# A nanobody on the surface of 8-oxo-dGTP diphosphatase

The surface our binder covers is a patch of β-strands bordered by loops, with small hydrophobic side chains in the middle and charged ones around the rim. It belongs to 8-oxo-dGTP diphosphatase from an unclassified Candidatus Pelagibacter, and the binder is a nanobody. Every structure and binding change here comes from computation, with no measurement to confirm it.

Target sequence: MRVGAVAVIFDREGRVLIALRPKEDRWMPAKWALIGGKLNDGESPIQAVIREVEEETTLKIKNPTEFYISKNGEVVYFFTRDYEGNVTLDFEHDDHAWVYPENLTNYDIVPGLIDVVNRAQEVSRMYA

Starting nanobody: EVQLVESGGGLVQAGGSLRLSCVASGITLSDWGTAWYRQPPGNERDWVATIFDEYTSYADSVKGRFTVSRDNAKNTLYLQMNSLEPEDTATYYCWDNLEDIWGQGTLVTVSS

Predicted complex (target, then binder):
């Protein structure tokens, strides 16, 4: 059963969008993470990822491409290079950064983020 | 009737080990993540360990001593606690990220 959706969003320079979780959050406090969220009832993963990105960042992503699914098939990961707008964060994030993938190790990131971004890069080259 | 029920707490000597269990009912533990927290007497609830997808993360104070794991067949989250210290004395809670629910807690007391 699908329960969540996550986005790897690349800018024109190939930087990935990450956001800083608040220190008082129960999930991964004060760590940098990709944008995503839970599915609403009746929502597909692609509908959820588009909604969550807009709610959390005000970005309107287009044509997200599924490229990875979590170990038990419950979290779906999408990438896109196609979006409109500028980042304006909601209350669920304290900061954001556009980061070259090779520089992700300079941030206190959630586990597995680099693996996911590397996989997105590999797949996204086929859609360039 | 969605709930998380912790068990396995008790009194243990410093240097000892305990294994805590958290059984979920009414929901299935998921890749969206679950965690252990603890509340020492007279203190606030502190994060201990998290598991999501194939990844785990630990508070610095427990790294190398505690191991979080999940048994999907039993819908159960575990916390293996080794080399226990008196500072580990607390009520231990499990928490599910998908439903944002807590268990009732299980008390661990580590005597010197």
């Amino acid at each position: 059963m699908r329960v969540g959706a996550v986005a790897v969003i690349f800018d024109r320079e190939g930087r990935v969008l990450i956001a800083l979780r608040p220190k008082e959050d129960r999930w991964m406090p004060a760590k940098w993470a990709l944008i995503g969220g839970k599915l609403n009832d009746g929502e597909s993963p692609i509908q959820a990822v588009i909604r969550e990105v807009e709610e959390e960042t005000t970005l309107k992503i287009k044509n997200p491409t599924e490229f990875y699914i979590s170990k038990n098939g419950e979290v779906v990961y999408f990438f896109t290079r196609d979006y409109e707008g500028n980042v304006t964060l909601d209350f669920e994030h304290d900061d954001h950064a556009w980061v070259y993938p090779e520089n992700l190790t300079n941030y206190d990131i959630v586990p597995g983020l680099i693996d996911v971004v590397n996989r997105a890069q590999e797949v996204s080259r086929m859609y360039a | 009737e969605v709930q998380l029920v912790e068990s396995g707490g008790g009194l243990v000597q410093a240097g000892g080990s305990l294994r805590l269990s958290c059984v979920a009912s009414g929901i299935t533990l998921s890749d969206w993540g679950t965690a252990w927290y603890r509340q020492p007497p007279g203190n606030e609830r502190d994060w201990v360990a998290t598991i999501f997808d194939e990844y785990t993360s630990y508070a610095d104070s427990v790294k190398g001593r505690f191991t979080v794991s999940r048994d999907n067949a039993k819908n159960t989250l575990y916390l293996q606690m080794n080399s226990l210290e008196p500072e580990d004395t607390a009520t231990y809670y499990c928490w599910d990220n998908l439903e944002d629910i807590w268990g009732q807690g299980t008390l661990v007391t580590v005597s010197s």

Numbering is sequential along each chain and follows no antibody scheme. At the start, the binder's CDR1 lies over the strands and the target loop around N72. CDR2 reaches toward target P111, and CDR3 meets target R26, W27 and K38. Each mutant is built from the running best and compared with it. Replacements are always in the binder.

## CDR1 and its neighbours

We begin with S to T at position 30, W to S at 32, N to L at 97 and D to P at 100. Together they are predicted to diminish binding sharply, and no reliable pose emerges. In the starting design, binder W32 covers target G4, V6, G37, K38 and V75, while D100 forms a salt bridge with target R26. Losing the ring or the charge could matter, but we cannot apportion blame.

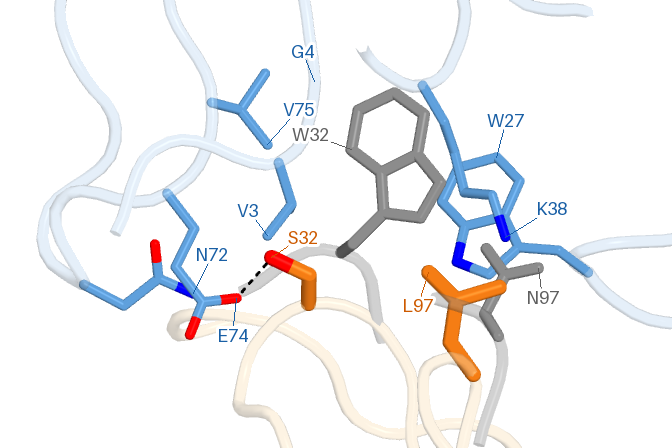
W to S at 32 and N to L at 97 near target G4, W27, K38 and V75, with old side chains gray, new ones orange and target residues blue. Each close-up shows one of several predicted models, with close polar atoms joined by dashes; the text follows the consensus of the predictions, so the two can differ.

Next come S to N at position 30, D to N at 31, T to D at 56 and L to M at 98. The calculation disfavors this mutant. Binder N31 still hydrogen-bonds to target N72 but lacks the aspartate's bond to target S70, and binder F52 loses target M28 and P111. M98 keeps the leucine's contacts. Removing a negative charge beside target E74 sounds attractive, yet any benefit seems outweighed.

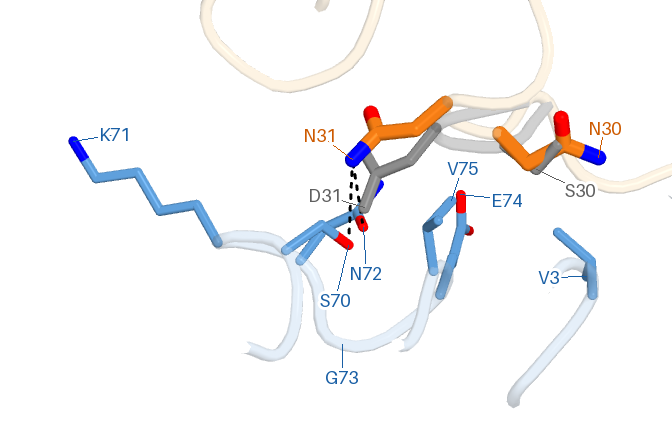
D to N at 31 and S to N at 30, with target V3, S70, N72 and E74.

G to N at position 33, on its own, is predicted to be very harmful. The glycine only grazes target W27, yet the mutant has no dependable pose. Perhaps there is little room here, or CDR1 needs a backbone shape that glycine adopts easily.

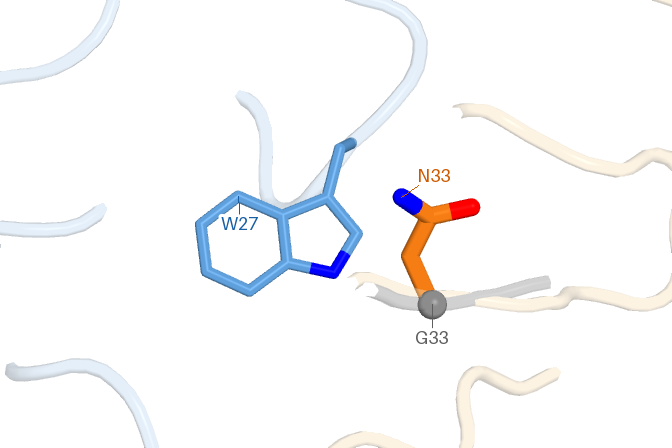
G to N at 33 beside target W27.

Now combine S to T at position 30, G to D at 33, F to Q at 52 and N to H at 97. The predicted effect is strongly negative, and the complex cannot be modelled with confidence. Binder F52 normally rests on target W27, M28 and P111, a nonpolar surface less suited to glutamine, though disturbing G33 might be enough by itself.

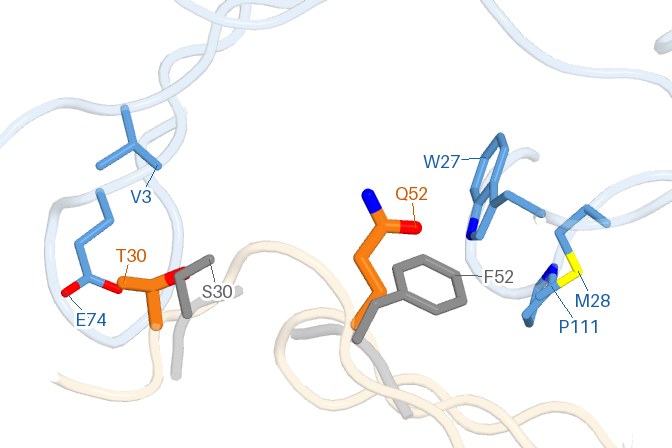
F to Q at 52 and S to T at 30, with target V3, W27, M28, E74 and P111.

W to D at position 32 with F to L at 52 is heavily disfavored by the calculation. Again there is no trustworthy pose. Both positions give up aromatic rings, and the aspartate would put a charge where tryptophan covers the target's valines and glycines, which is probably costly.

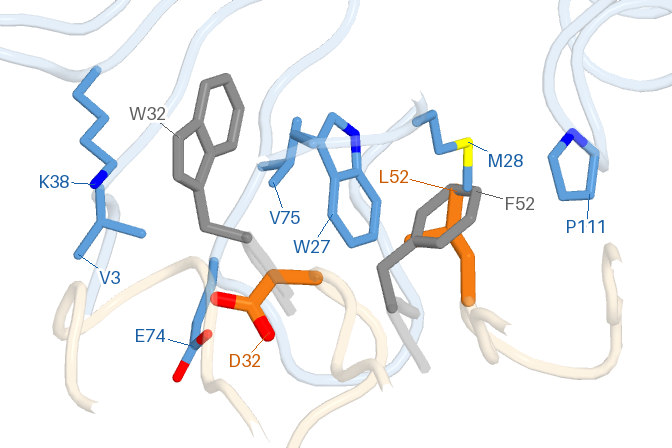
W to D at 32 and F to L at 52, with target W27, M28, K38, V75 and P111.

In CDR3, N to V at position 97 is predicted to diminish binding. Valine still touches target W27, but the binder's backbone hydrogen bond from this position to target K38 disappears. A β-branched residue may shift the loop.

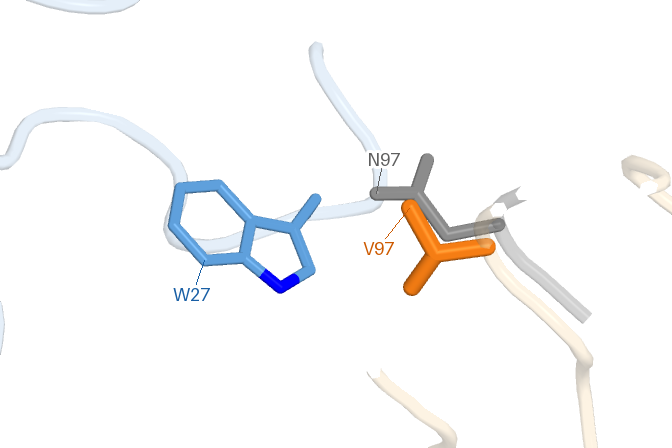
N to V at 97 beside target W27.

Take S to T at position 30, D to G at 31, I to V at 51 and Y to P at 55. This set is predicted to be very harmful, and yields no convincing pose. Glycine cannot supply the side-chain bonds to target S70 and N72, and proline removes the ring lying on target P111 and G112. Either loss could contribute.

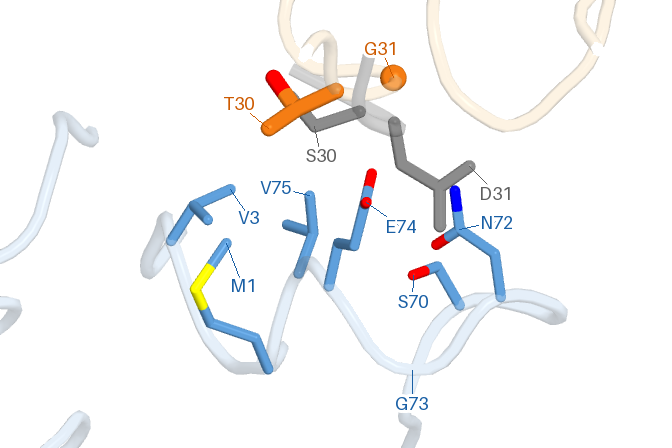
D to G at 31 and S to T at 30, with target V3, S70, N72 and E74.

For S to L at position 30 alone, the predicted effect is large and negative. Serine only brushes target V3 and E74, whereas leucine presses against E74. Meanwhile binder W32 loses target V6, and binder D53 loses target S70 and K71. The added bulk seems to buy a local contact by unseating more useful ones.

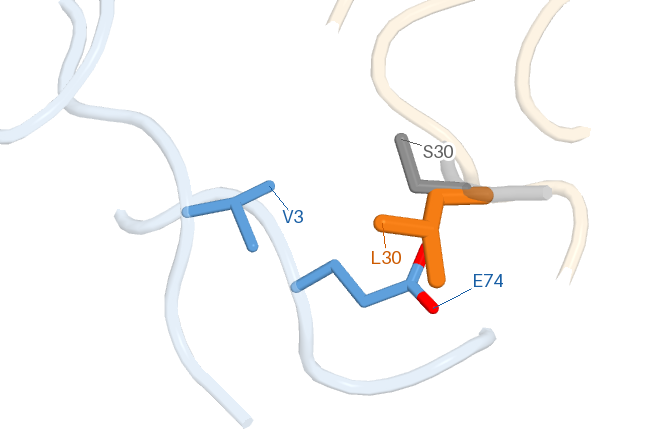
S to L at 30, with target V3 and E74.

## CDR2 and the rim of the site

Y to L at position 55 is predicted to diminish binding greatly. Tyrosine lies across target P111 and G112, while leucine reaches only G112. Binder F52 also leaves target M28 and P111 for V75, and binder E54 now touches target K71. Flat rings stack well on proline, so the tyrosine may help seat the whole loop.

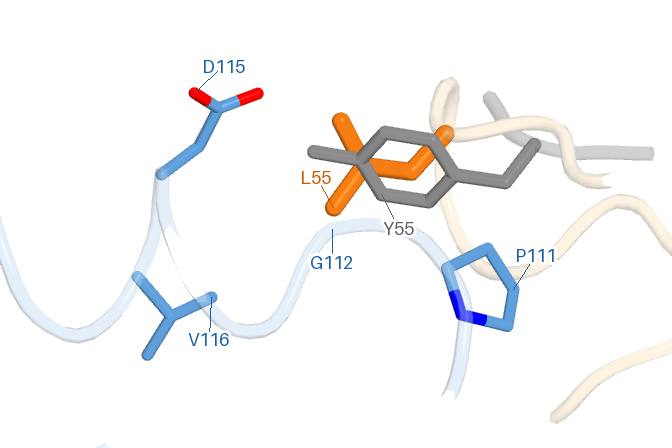
Y to L at 55, with target P111, G112, D115 and V116.

The calculation strongly disfavors D to F at position 53, and finds no reliable pose. The aspartate sits against target S70 and hydrogen-bonds to the backbone of target K71. Phenylalanine cannot make that bond and is probably too bulky for this polar corner.

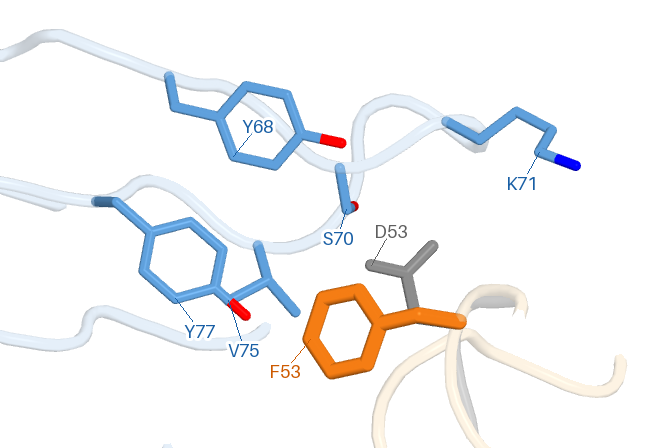
D to F at 53, with target Y68, S70, K71 and Y77.

Now consider L to G at position 29, D to H at 31, D to E at 53 and L to V at 98. The predicted effect is strongly negative, with the pose left uncertain. Both aspartates that grip the target's S70–N72 loop change at once. Glutamate keeps the charge but adds length, which might spoil a hydrogen bond, although this mutant cannot establish that.

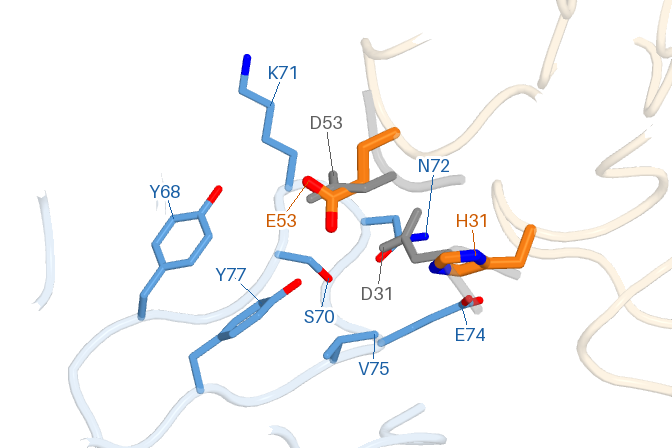
D to H at 31 and D to E at 53, with target S70, K71, N72 and E74.

Across in CDR3, L to P at position 98 is predicted to be harmful. The backbone hydrogen bond to target K38 survives, but the leucine's packing against target V3 and K38 is gone. Binder W32 picks up V3, apparently without making up the difference. The side chain's reach seems to count.

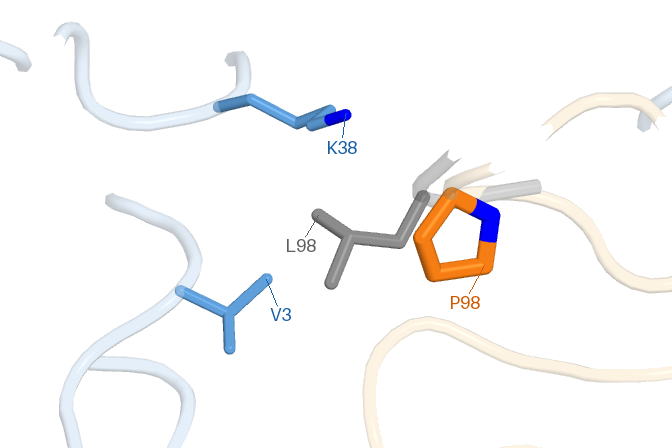
L to P at 98, with target V3 and K38.

L to G at position 29, T to V at 50, F to G at 52 and S to K at 57 are together predicted to diminish binding severely. No credible pose remains. Binder T50 and F52 normally share target W27 and M28, and S57 meets target P111. Glycine would strip away the ring's coverage and could loosen the loops, but the causes cannot be separated.

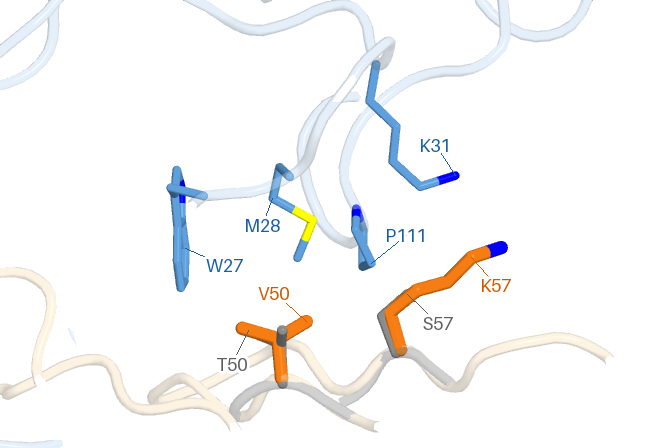
S to K at 57 and T to V at 50, laid onto the earlier design's pose, with target W27, M28, K31 and P111.

F to Y at position 52 with Y to W at 55 is predicted to boost binding, and becomes the running best. Binder Y52 keeps the phenylalanine's contacts and adds a hydrogen bond to the backbone of target P111. The larger W55 covers target P111 and G112 and extends to V116. Either gain could be responsible. Binder N97 loses its backbone bond to target K38, so that bond is evidently dispensable here and may not fully explain the earlier valine result.

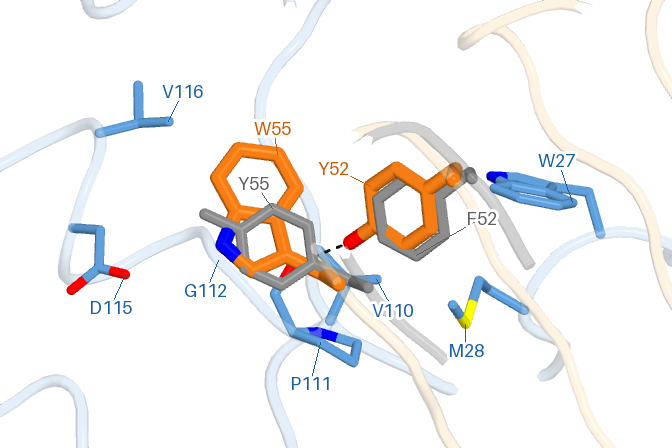
Y to W at 55 and F to Y at 52, with target W27, M28, P111, G112 and V116.

S to G at position 57 is favored by the calculation, and we carry it forward. Its own contact with target P111 dwindles, but the binder's framework gains: W47 meets target M28 and K31, and Y37 leans on target R26. Removing the side chain may let the nanobody settle closer.

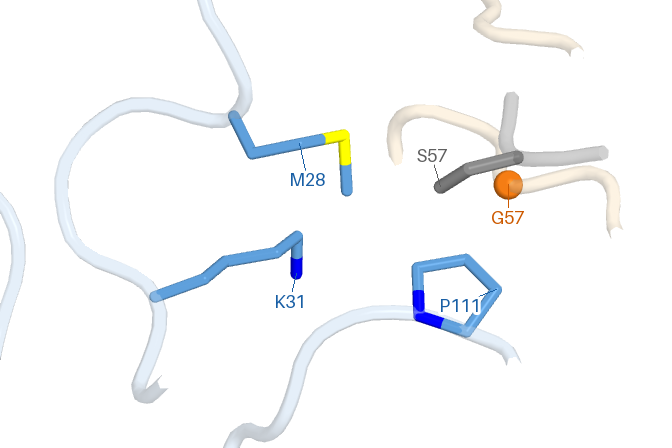
S to G at 57, with target M28, K31 and P111.

## Around target W27, R26 and K38

Next we have G to A at position 33, T to N at 34, Y to F at 52 and L to I at 98. The combination is predicted to be very harmful. Binder A33 now presses on target W27, while binder T50 and N97 lose that residue and N34 makes no steady contact. F52 exchanges target P111 for V75, and I98 keeps the leucine's contacts. Crowding at 33 would fit the asparagine result, but is not isolated here.

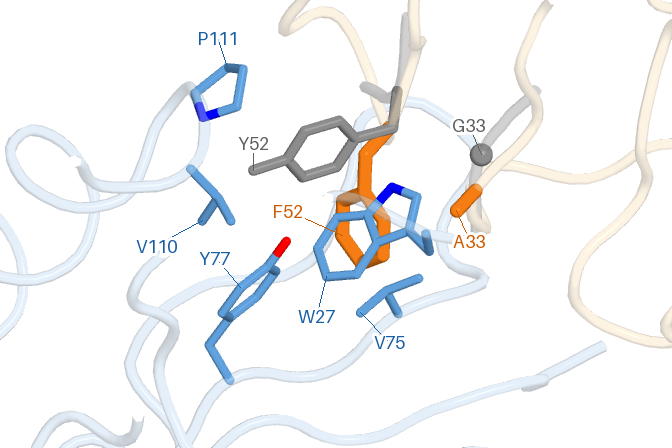
Y to F at 52 and G to A at 33, with target W27, V75 and P111.

For T to Q at position 34, Y to F at 52, W to Y at 95 and D to E at 100, the predicted effect is positive, giving a new running best. The longer binder E100 forms salt bridges with target K38 as well as R26, a plausible source of the gain, though not a proven one. Y95 retains target R26 and W27, and binder A35 joins it on W27. Q34 and F52 only skim the target, so the tyrosine's bond to target P111 is not essential.

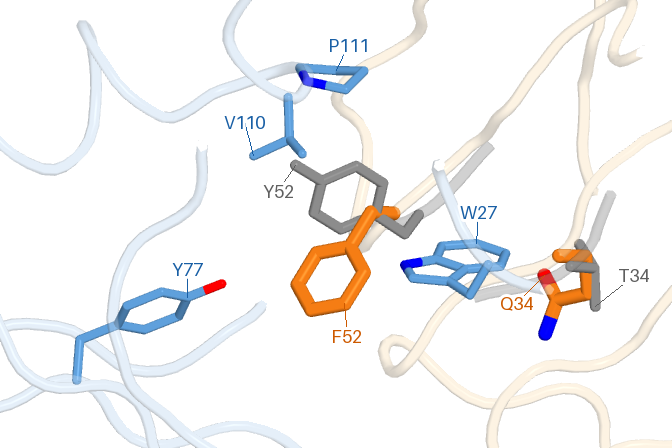
Y to F at 52 and T to Q at 34, with target W27, Y77 and P111.

W to L at position 32, Y to F at 95, L to F at 98 and E to Y at 100 are strongly disfavored by the calculation. Binder L32 touches only target V3 and V75, abandoning G4, V6, G37 and K38. Y100 hydrogen-bonds to target D25 and still contacts R26, but cannot form salt bridges. F95 and F98 keep their predecessors' contacts, so suspicion falls on 32 and 100.

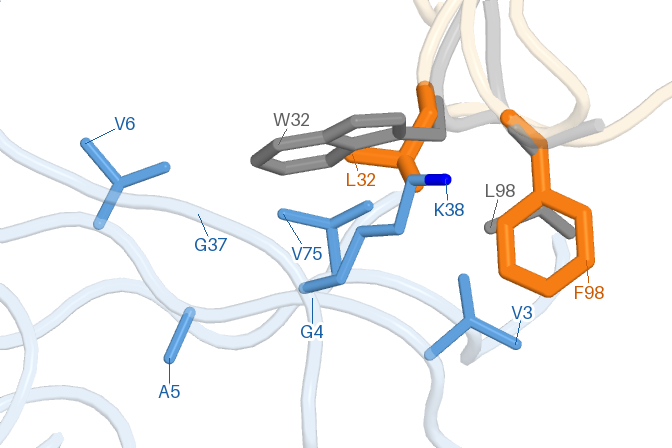
W to L at 32 and L to F at 98, with target V3, G4, V6, G37, K38 and V75.

## The whole interface

The best design overall carries T to Q at position 34, Y to W at 55, S to G at 57, W to Y at 95 and D to E at 100, with position 52 back to F. It is predicted to bind far better than the start, with a confidently modelled interface.

Final nanobody: EVQLVESGGGLVQAGGSLRLSCVASGITLSDWGQAWYRQPPGNERDWVATIFDEWTGYADSVKGRFTVSRDNAKNTLYLQMNSLEPEDTATYYCYDNLEEIWGQGTLVTVSS

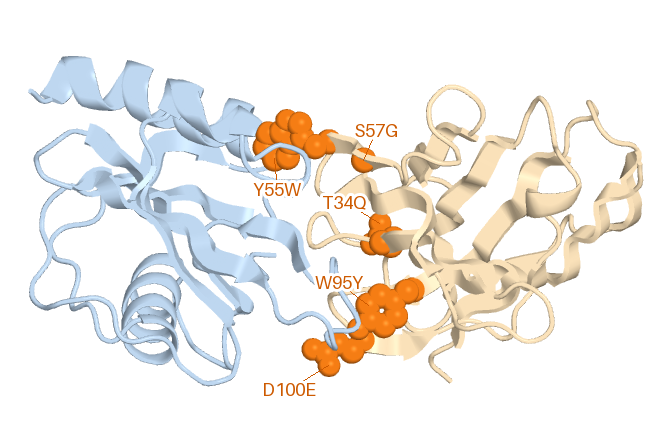
The whole final complex, with the target pale blue, the binder pale orange and side chains that differ from the start as orange spheres.

So what does this target want? The predictions favor two broad aromatic anchors: binder W32 over the strands, and W55 on target P111 and G112, finally reaching Y68, Y77 and V116 and hydrogen-bonding to D115. They favor aspartates at binder 31 and 53 for the target's S70–N72 loop, leucine at 98 against target V3 and K38, and glutamate at 100 between target R26 and K38. An aromatic at binder 95 suits target R26 and W27, and glycine at 57 appears to help the framework engage.

They argue against added bulk at binder 30, 33 and 53, leucine at 55, valine at 97 and proline at 98. Shrinking W32 or removing the charge at 100 also looks risky, though both are seen only alongside other replacements.